The target was a zinc- or iron-chelating domain-containing protein from Lachnospiraceae, possibly represented here by a single domain. Its binding site combined an exposed strand edge with neighbouring loops and helices.

Target sequence: MNDREELIQELMKNPIGKDETFYFKCRQCGECCKNRVDILLSPFDLCRMAKALGKHLHEVLYEYGNLYVGGTSKVPLVSLNMRRDNGKCPFLMEDNRCRIHNHKPTACALYPLGRGATGDIEGKRKIFYILQPTDCGEYYEAHTPREWLDEFELEESEQWFSVWQGIVMEISERIRTVLPKMPGRSGDELLMGIAQILYLRYKLEQPLIPQVKENAILVGKMITMVEGTLANATGRM

Starting minibinder, 76 residues: MLTKKEIKKLKKIKKKLKKALRDPFFEYKVGDKKHYIAFEMAFPFSFDNDDESELKRLLAILKLMNKIKKNLKKKK

Folding the sequences together gives this model.
């Protein structure tokens, strides 16, 4: 069993129901806002950040995001950058509060909860919640996951995550088939085009789920064109 | 207090977790069908800080997760 499978097994052993009580209060020590590599940003997060900061999506991605290719999935991913000079989150203020607290990335808002999605590529995703073991808080304040999501205006984020994860899975499967066959730098060009559509092609004032579905169709067309080009190069039609 | 052997092992575990969590998209099979699992979460420890205090925190969290695992196996 590899390290990724072991991690999944451990995380799956701490489920929490959406109306089940847990206890947690942040001590505002600031330690969770330092030296992070694991805060991934979806378009949902980028759009919320852009609204909160009064900036365009491309500015948010350029200033605060690290765009990279997933080592296993091969999909373009975005992580939150820490400041190079001190390792702190760019939104961590001197009083250890988050400058965008009500619009912070979903992963940050969920803490100490985690959220997972499982399913096959053809079926509906099953969403589940995990209560992470922690030693960083105070444990007097009662919550449920449902109440926690409402507090951060994240009620729609569950549906978003289900849709987004399905799109990422489908793109990953297709990209992993075509990328090894692509000559020169054409694979890098495809991945950049995918990243631009998946993360930057949104109007902030409109619902995101219809837009990400449209963007997934556009990405699918790009991959189909590549598949056609590769088939012609091998003499297959 | 952590031994040199424990520190080395914890750094190796943390490096593997860091790599896995930067691409938290996992495949597995049920019969002939592919299944996927993805996570959206911030983990309770720092991956880029190798101070002994952070390694002790990682160790404590791993022990707690193992304790929970044992308790679940004992329930019938």

The binder's second strand paired with target residues R115 to G119, and the loop after it ran past target N35 to D38. Its first strand and both helices made further contacts. All structures and outcomes were computed, and no experiment supported them. Each candidate carried mutations in the binder and was compared with the incumbent, the best design up to that point.

## Candidate 1

F25L replaced a first-strand ring that lay against target S73, V168 and M169, while M65I changed a helix residue that only grazed the target. The modelled interface was essentially unchanged. L25 still met target S73 and M169, and I65 reached target E10. An aromatic ring appeared dispensable at position 25.

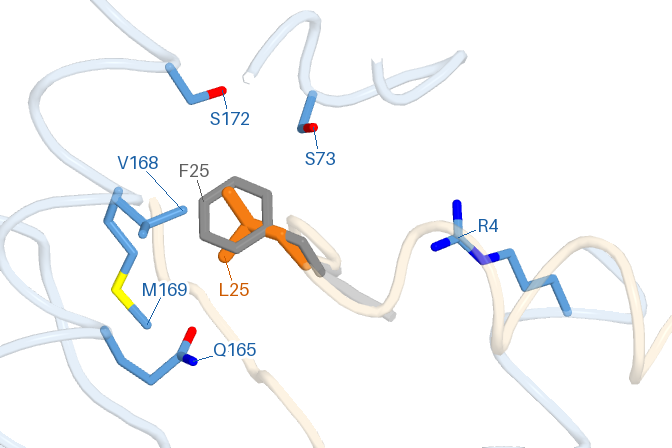
F25L near target S73, V168 and M169, with the old side chain gray, the new one orange and target residues blue. Only one of the repeated predictions is pictured each time, with dashes for its possible hydrogen bonds; only those that persist from model to model count as bonds in the text.

## Candidate 2

E40Q removed a charge that formed a salt bridge with target R115 but also sat near the like-charged target D45. Neither a gain nor a loss was predicted. Q40 kept the backbone pairing, and its side chain hydrogen-bonded to target R115. Losing an attraction and a repulsion together may have cancelled out.

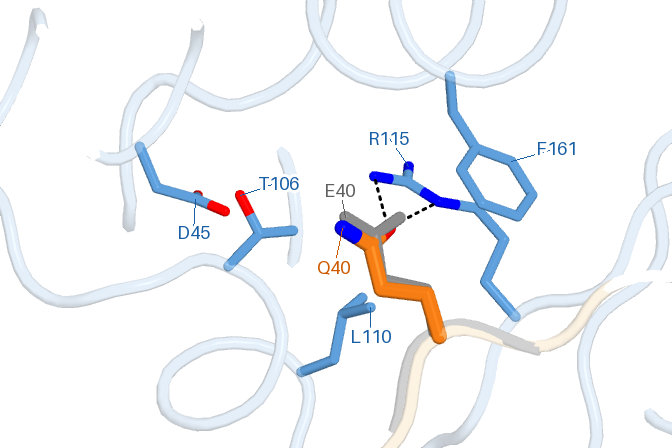
E40Q beside target D45, T106, R115 and F161.

## Candidate 3

F26M altered a first-strand residue resting on target R4 and I8. The modelled interface held level. M26 retained target I8 and exchanged R4 for E5, suggesting that a flexible hydrophobic chain could stand in for the ring.

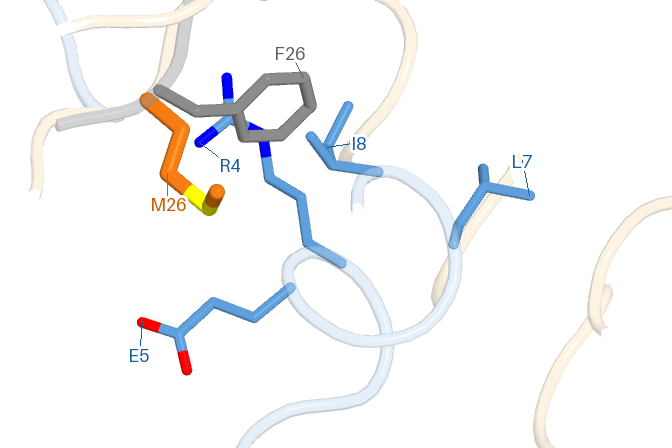
F26M beside target R4, E5 and I8.

## Candidate 4

F25R, Y36R, F43A and R57E were combined. Binder F25 and Y36 both touched target M169, F43 bonded through its backbone to target R36 and D38, and R57 paired with target D135. The prediction showed no net change.

Binder R25 hydrogen-bonded to target Q165, and binder R36 formed a salt bridge with target E173. These may have offset the lost strand bonds at position 36 and the like charges of E57 and target D135. A43 kept its backbone bonds, which evidently needed no ring.

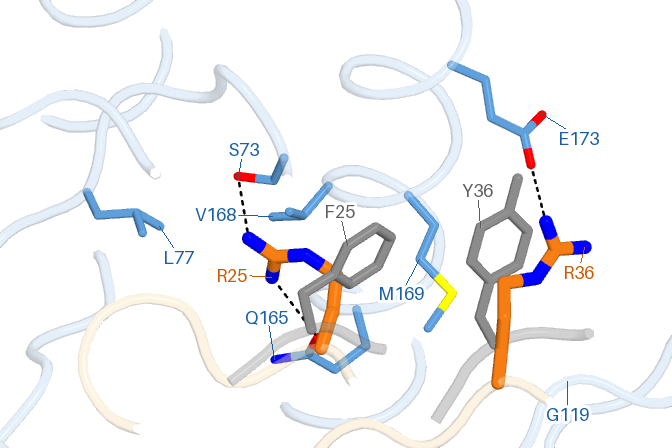
Y36R and F25R near target Q165, M169 and E173.

## Candidate 5

Y36I removed a tyrosine that hydrogen-bonded to target E173, and A42F enlarged a loop residue touching target A107. Together they left the modelled interface about where it was. I36 preserved the strand pairing but lost the bond to E173. F42 nestled among target C32, I39, C108 and Y111, revealing room for a large side chain, although any benefit may have been masked by the other mutation.

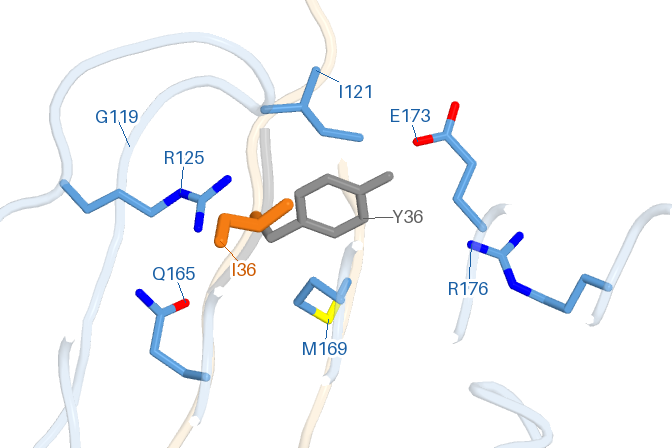
Y36I near target I121, R125, M169 and E173.

## Candidate 6

A38E lengthened a residue that paired with target A117 and touched Q165, while R57K changed the partner of target D135. The candidate was predicted to match the incumbent. E38 extended to target F161 and K57 kept the salt bridge, so the existing interactions largely survived.

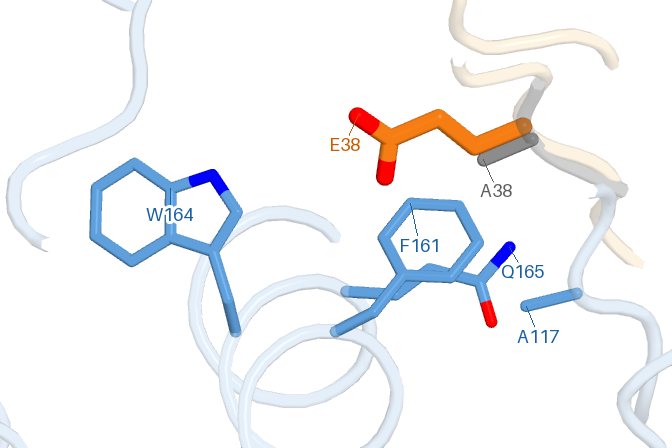
A38E beside target A117, F161 and Q165.

## Candidate 7

H35N, F43L, D48W and M65H came next. H35 lay on target G119 and D120, F43 made its backbone bonds, and D48 and M65 scarcely reached the target. No appreciable change was predicted. W48 spread over target R36 to D38, H65 met target E6, and L43 kept the backbone bonds, but N35 nearly lost contact. Added and lost packing may have balanced.

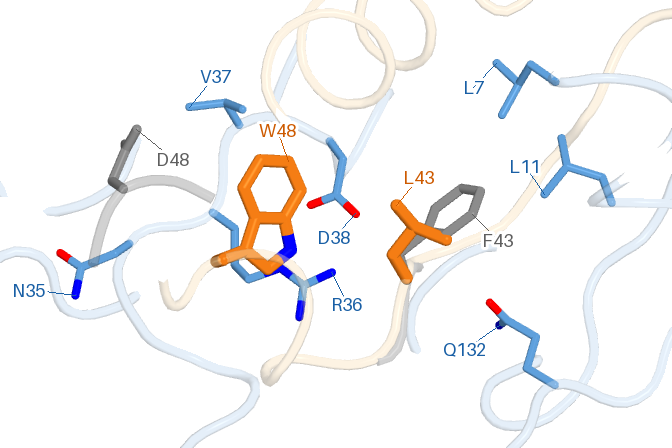
F43L and D48W near target R36, V37 and D38.

## Candidate 8

H35Y alone replaced the second-strand histidine lying on target G119 and D120. The modelled interface improved, and this candidate became the incumbent. Y35 rested on target D120 without forming a new hydrogen bond. The larger ring may have covered that surface better or steadied the strand, but the contacts did not explain the gain.

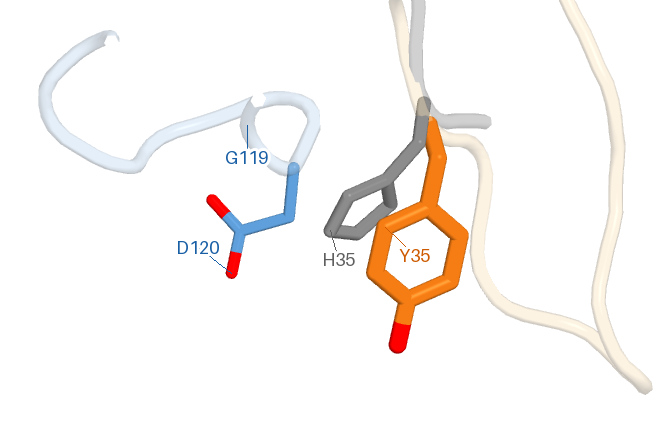
H35Y beside target G119 and D120.

## Candidate 9

L17V shortened a first-helix residue that touched target L7. The prediction barely moved. V17 made no lasting contact with the target, so this hydrophobic contact probably contributed little.

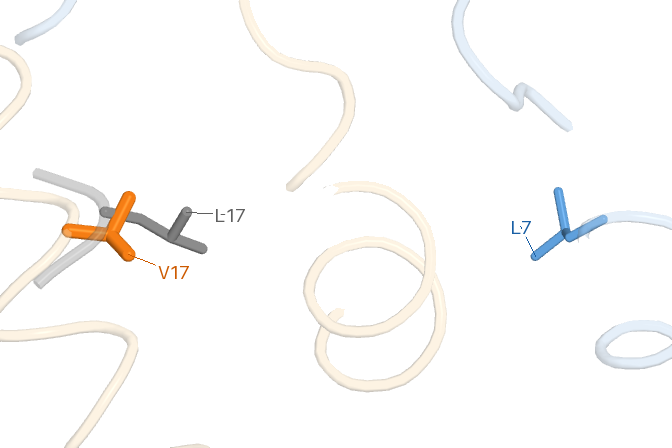
L17V near target L7.

## Candidate 10

K16E reversed a charge paired with target D3, and F47Y added a hydroxyl to a ring lying on target V37 and D38. The result was a predicted tie with the incumbent. Y47 gained a hydrogen bond to target D38 while E16 lost the salt bridge, plausibly an even exchange.

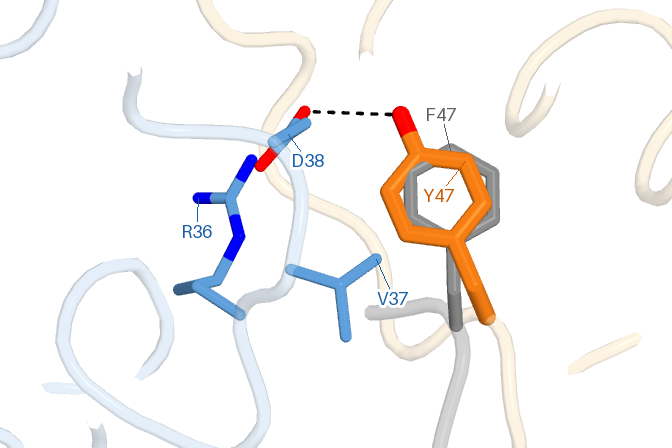
F47Y beside target R36, V37 and D38.

## Candidate 11

A42K replaced the small loop residue next to target A107, and K67E changed a second-helix residue with no lasting target contact. A predicted gain made this pair part of the incumbent.

The binder shifted on the target. K42 ran along target I39, C108 and Y111 and hydrogen-bonded to the backbone of C32, while E67 remained out of contact. Lysine's hydrocarbon stem and polar tip could suit a recess lined with both hydrophobic groups and backbone carbonyls. However, the shift and the paired mutation prevented crediting K42 alone.

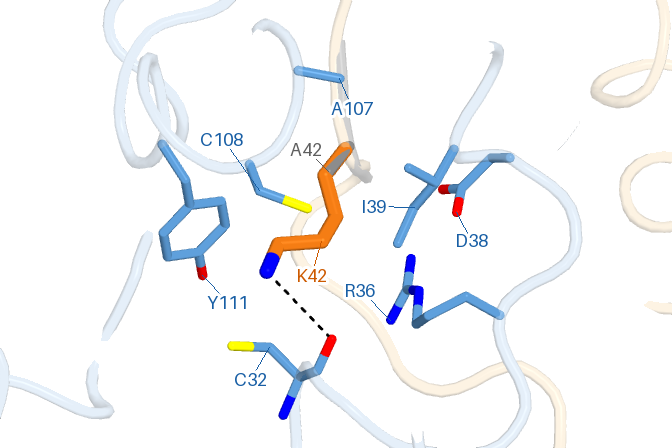
A42K among target C32, I39, C108 and Y111.

## Candidate 12

Y28F, A38V, K42P and L64F were introduced together. Y28 hydrogen-bonded to target T118, A38 paired with target A117, K42 occupied the recess, and L64 lay against target L11, N14 and I130. The modelled interface deteriorated sharply.

V38 kept its pairing, but F28 and F64 lost steady contact, and P42 no longer reached target C32, I39, C108 or Y111. The missing hydroxyl, the emptied recess and the displaced helix contact could each have contributed.

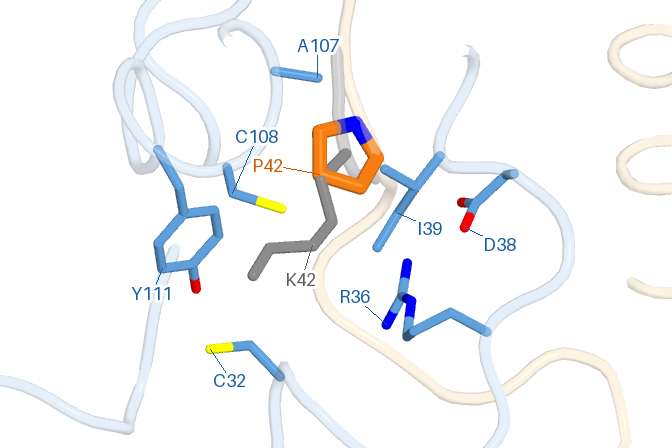
K42P near target C32, A107, C108 and Y111.

## Candidate 13

A38L, D48A, R57M and A60I made four positions more hydrophobic. A38 touched target Q165, D48 now hydrogen-bonded to target N35, R57 paired with target D135, and A60 met target P133. A large predicted loss followed.

L38 reached target F161 and I60 reached target L11, but the hydrogen bond at position 48 and the salt bridge at 57 disappeared. Extra packing apparently did not compensate. Size at position 38 was an unlikely sole cause, since glutamate had been tolerated there.

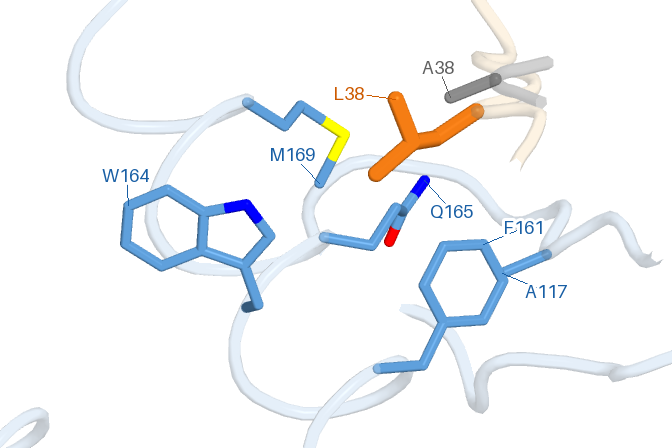
A38L beside target A117, F161 and Q165.

## Candidate 14

F43Y modified a ring resting on target D38, and K56E reversed a charge that paired with target D3 in the incumbent. The pair produced a steep predicted loss. Y43 retained the old contacts, whereas E56 lost touch with the target. The broken salt bridge was the more visible suspect, though a poorly accommodated hydroxyl could not be excluded.

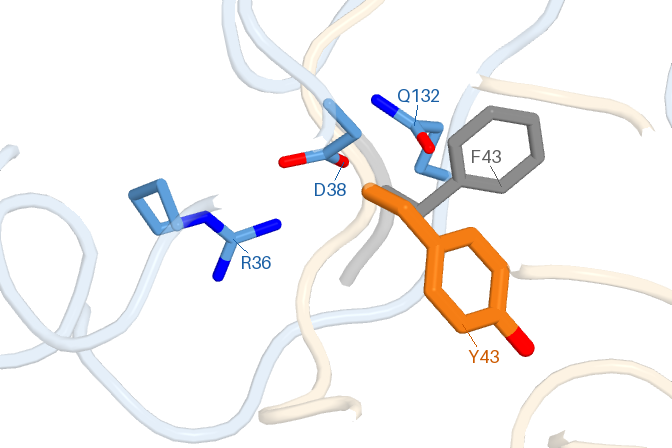
F43Y beside target R36, D38 and Q132.

## Candidate 15

K18R changed a residue touching target V37, and L64Y enlarged the leucine set against target L11, N14 and I130. Here the modelled interface deteriorated greatly. R18 kept its contact, while Y64 exchanged target I130 for P133. Both aromatic replacements at position 64 had accompanied large losses, suggesting that a ring fitted poorly, although neither was tested alone.

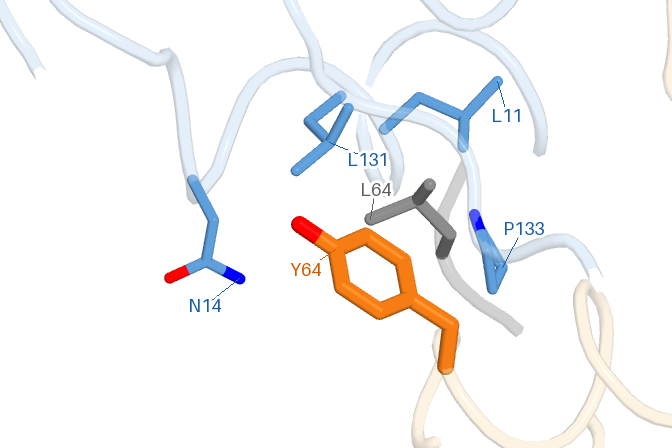
L64Y near target L11, N14 and P133, with the old binder laid onto the new pose.

## Candidate 16

S53K, K69L, N71K and L72V all fell in the second helix. L72 lay on target T118 and F128, S53 grazed target D135, and the other two made no lasting contact. The modelled interface improved, and all four mutations were carried forward.

K71 hydrogen-bonded to the backbone of target L11 and N14, and V72 kept the leucine's partners. K53 and L69 added no steady contact. Lysine may have capped exposed carbonyls at the end of the target's helix, though its effect was not isolated. Binder K42 lost its bond to target C32 but stayed in the recess.

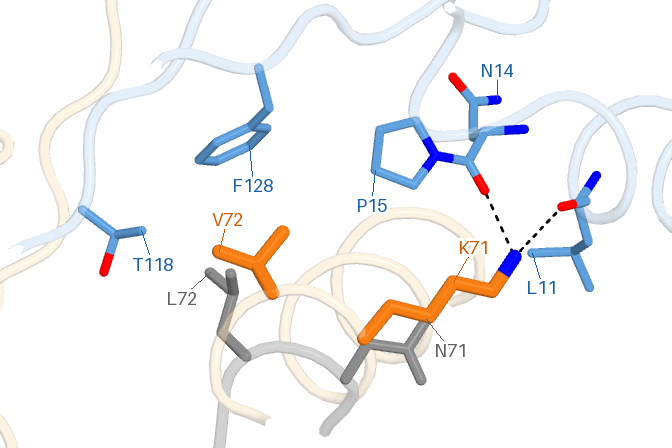
L72V and N71K near target L11, N14, T118 and F128.

## Candidate 17

E27Q, Y28S, E40D and I68Q were combined. E27 and E40 formed salt bridges with target R176 and R115 respectively, Y28 bonded to target T118, and I68 lay against target N14, F128 and I130. The predicted loss was large.

D40 preserved the glutamate's interactions. Q27 traded its salt bridge for a hydrogen bond to target E173, S28 lost contact, and Q68 touched target P15 and F128 but left N14 and I130. Losing the tyrosine's bond and placing an amide on a hydrophobic patch were both plausible costs.

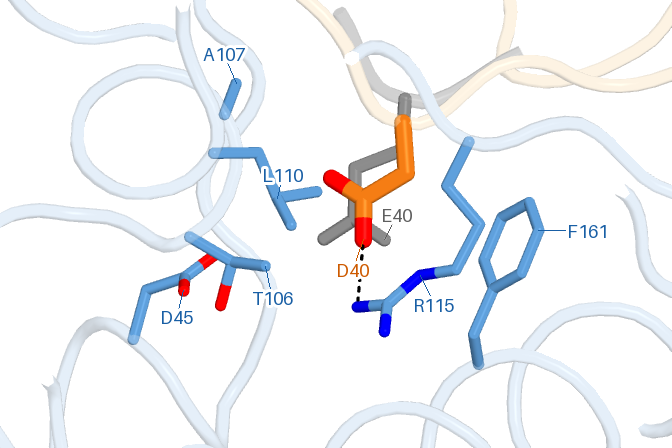
E40D beside target D45, T106, R115 and F161.

## Candidate 18

F25V, K33E, F39D and V72T affected both strands and the second helix. F25 touched target S73 and M169, K33 paired with target D120, and F39 and V72 both rested on target F128. The modelled interface fell far below the incumbent's.

V25, E33 and T72 made only fleeting contact. D39 formed a salt bridge with target R4 but left F128 and I130. Stripping hydrophobic cover from that patch probably mattered, although the damage could not be assigned to one mutation.

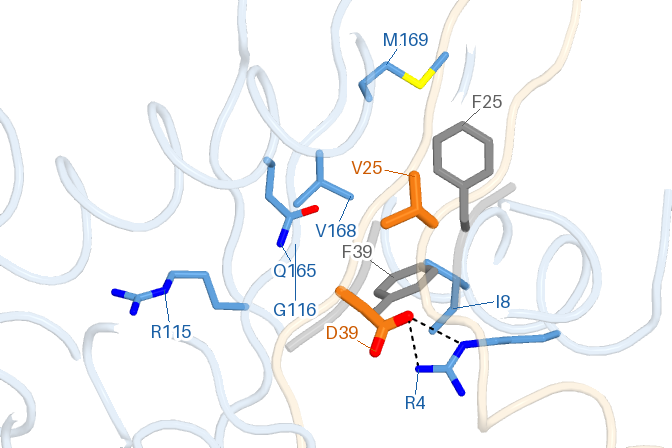
F39D and F25V near target R4, I8, V168 and M169.

## The final design

Candidate 16 was the best overall, carrying H35Y, A42K, S53K, K67E, K69L, N71K and L72V. Its interface was confidently predicted and represented a large predicted gain over the start.

Final sequence: MLTKKEIKKLKKIKKKLKKALRDPFFEYKVGDKKYYIAFEMKFPFSFDNDDEKELKRLLAILKLMNEILKKVKKKK

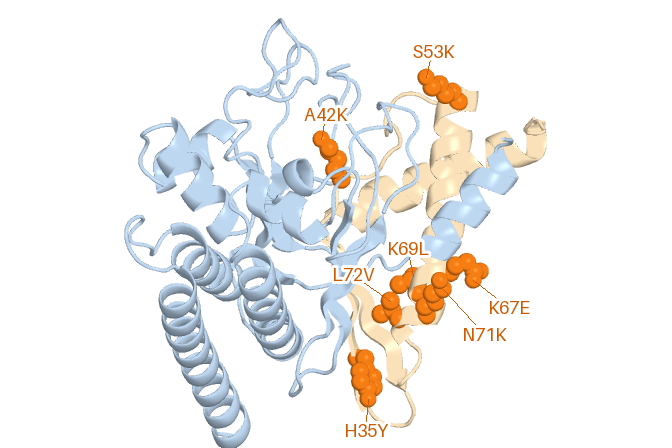
The final complex, with the target pale blue, the binder pale orange and side chains that differ from the start as orange spheres.

The predictions favored a binder whose positions 36, 38 and 40 paired with the target's strand edge, and whose positions 43 and 45 bonded through the backbone to the target loop around R36. Among side chains, they favored tyrosine at 35 beside target D120, the only gain isolated to one mutation. Evidence from combined mutations supported lysine at 42 in the recess by target Y111, lysine at 71 near the backbone of target L11 and N14, and tyrosine at 28 reaching target T118. It also supported hydrophobic residues at 39, 68 and 72 over target F128 and I130, with leucine at 64 against target L11.

The predictions argued against polar groups over that hydrophobic patch, aromatic rings at 64, proline at 42, valine or leucine at 38, and acidic replacements for the lysines at 33 and 56. Each appeared only alongside other mutations, so these remained cautions rather than separately established rules.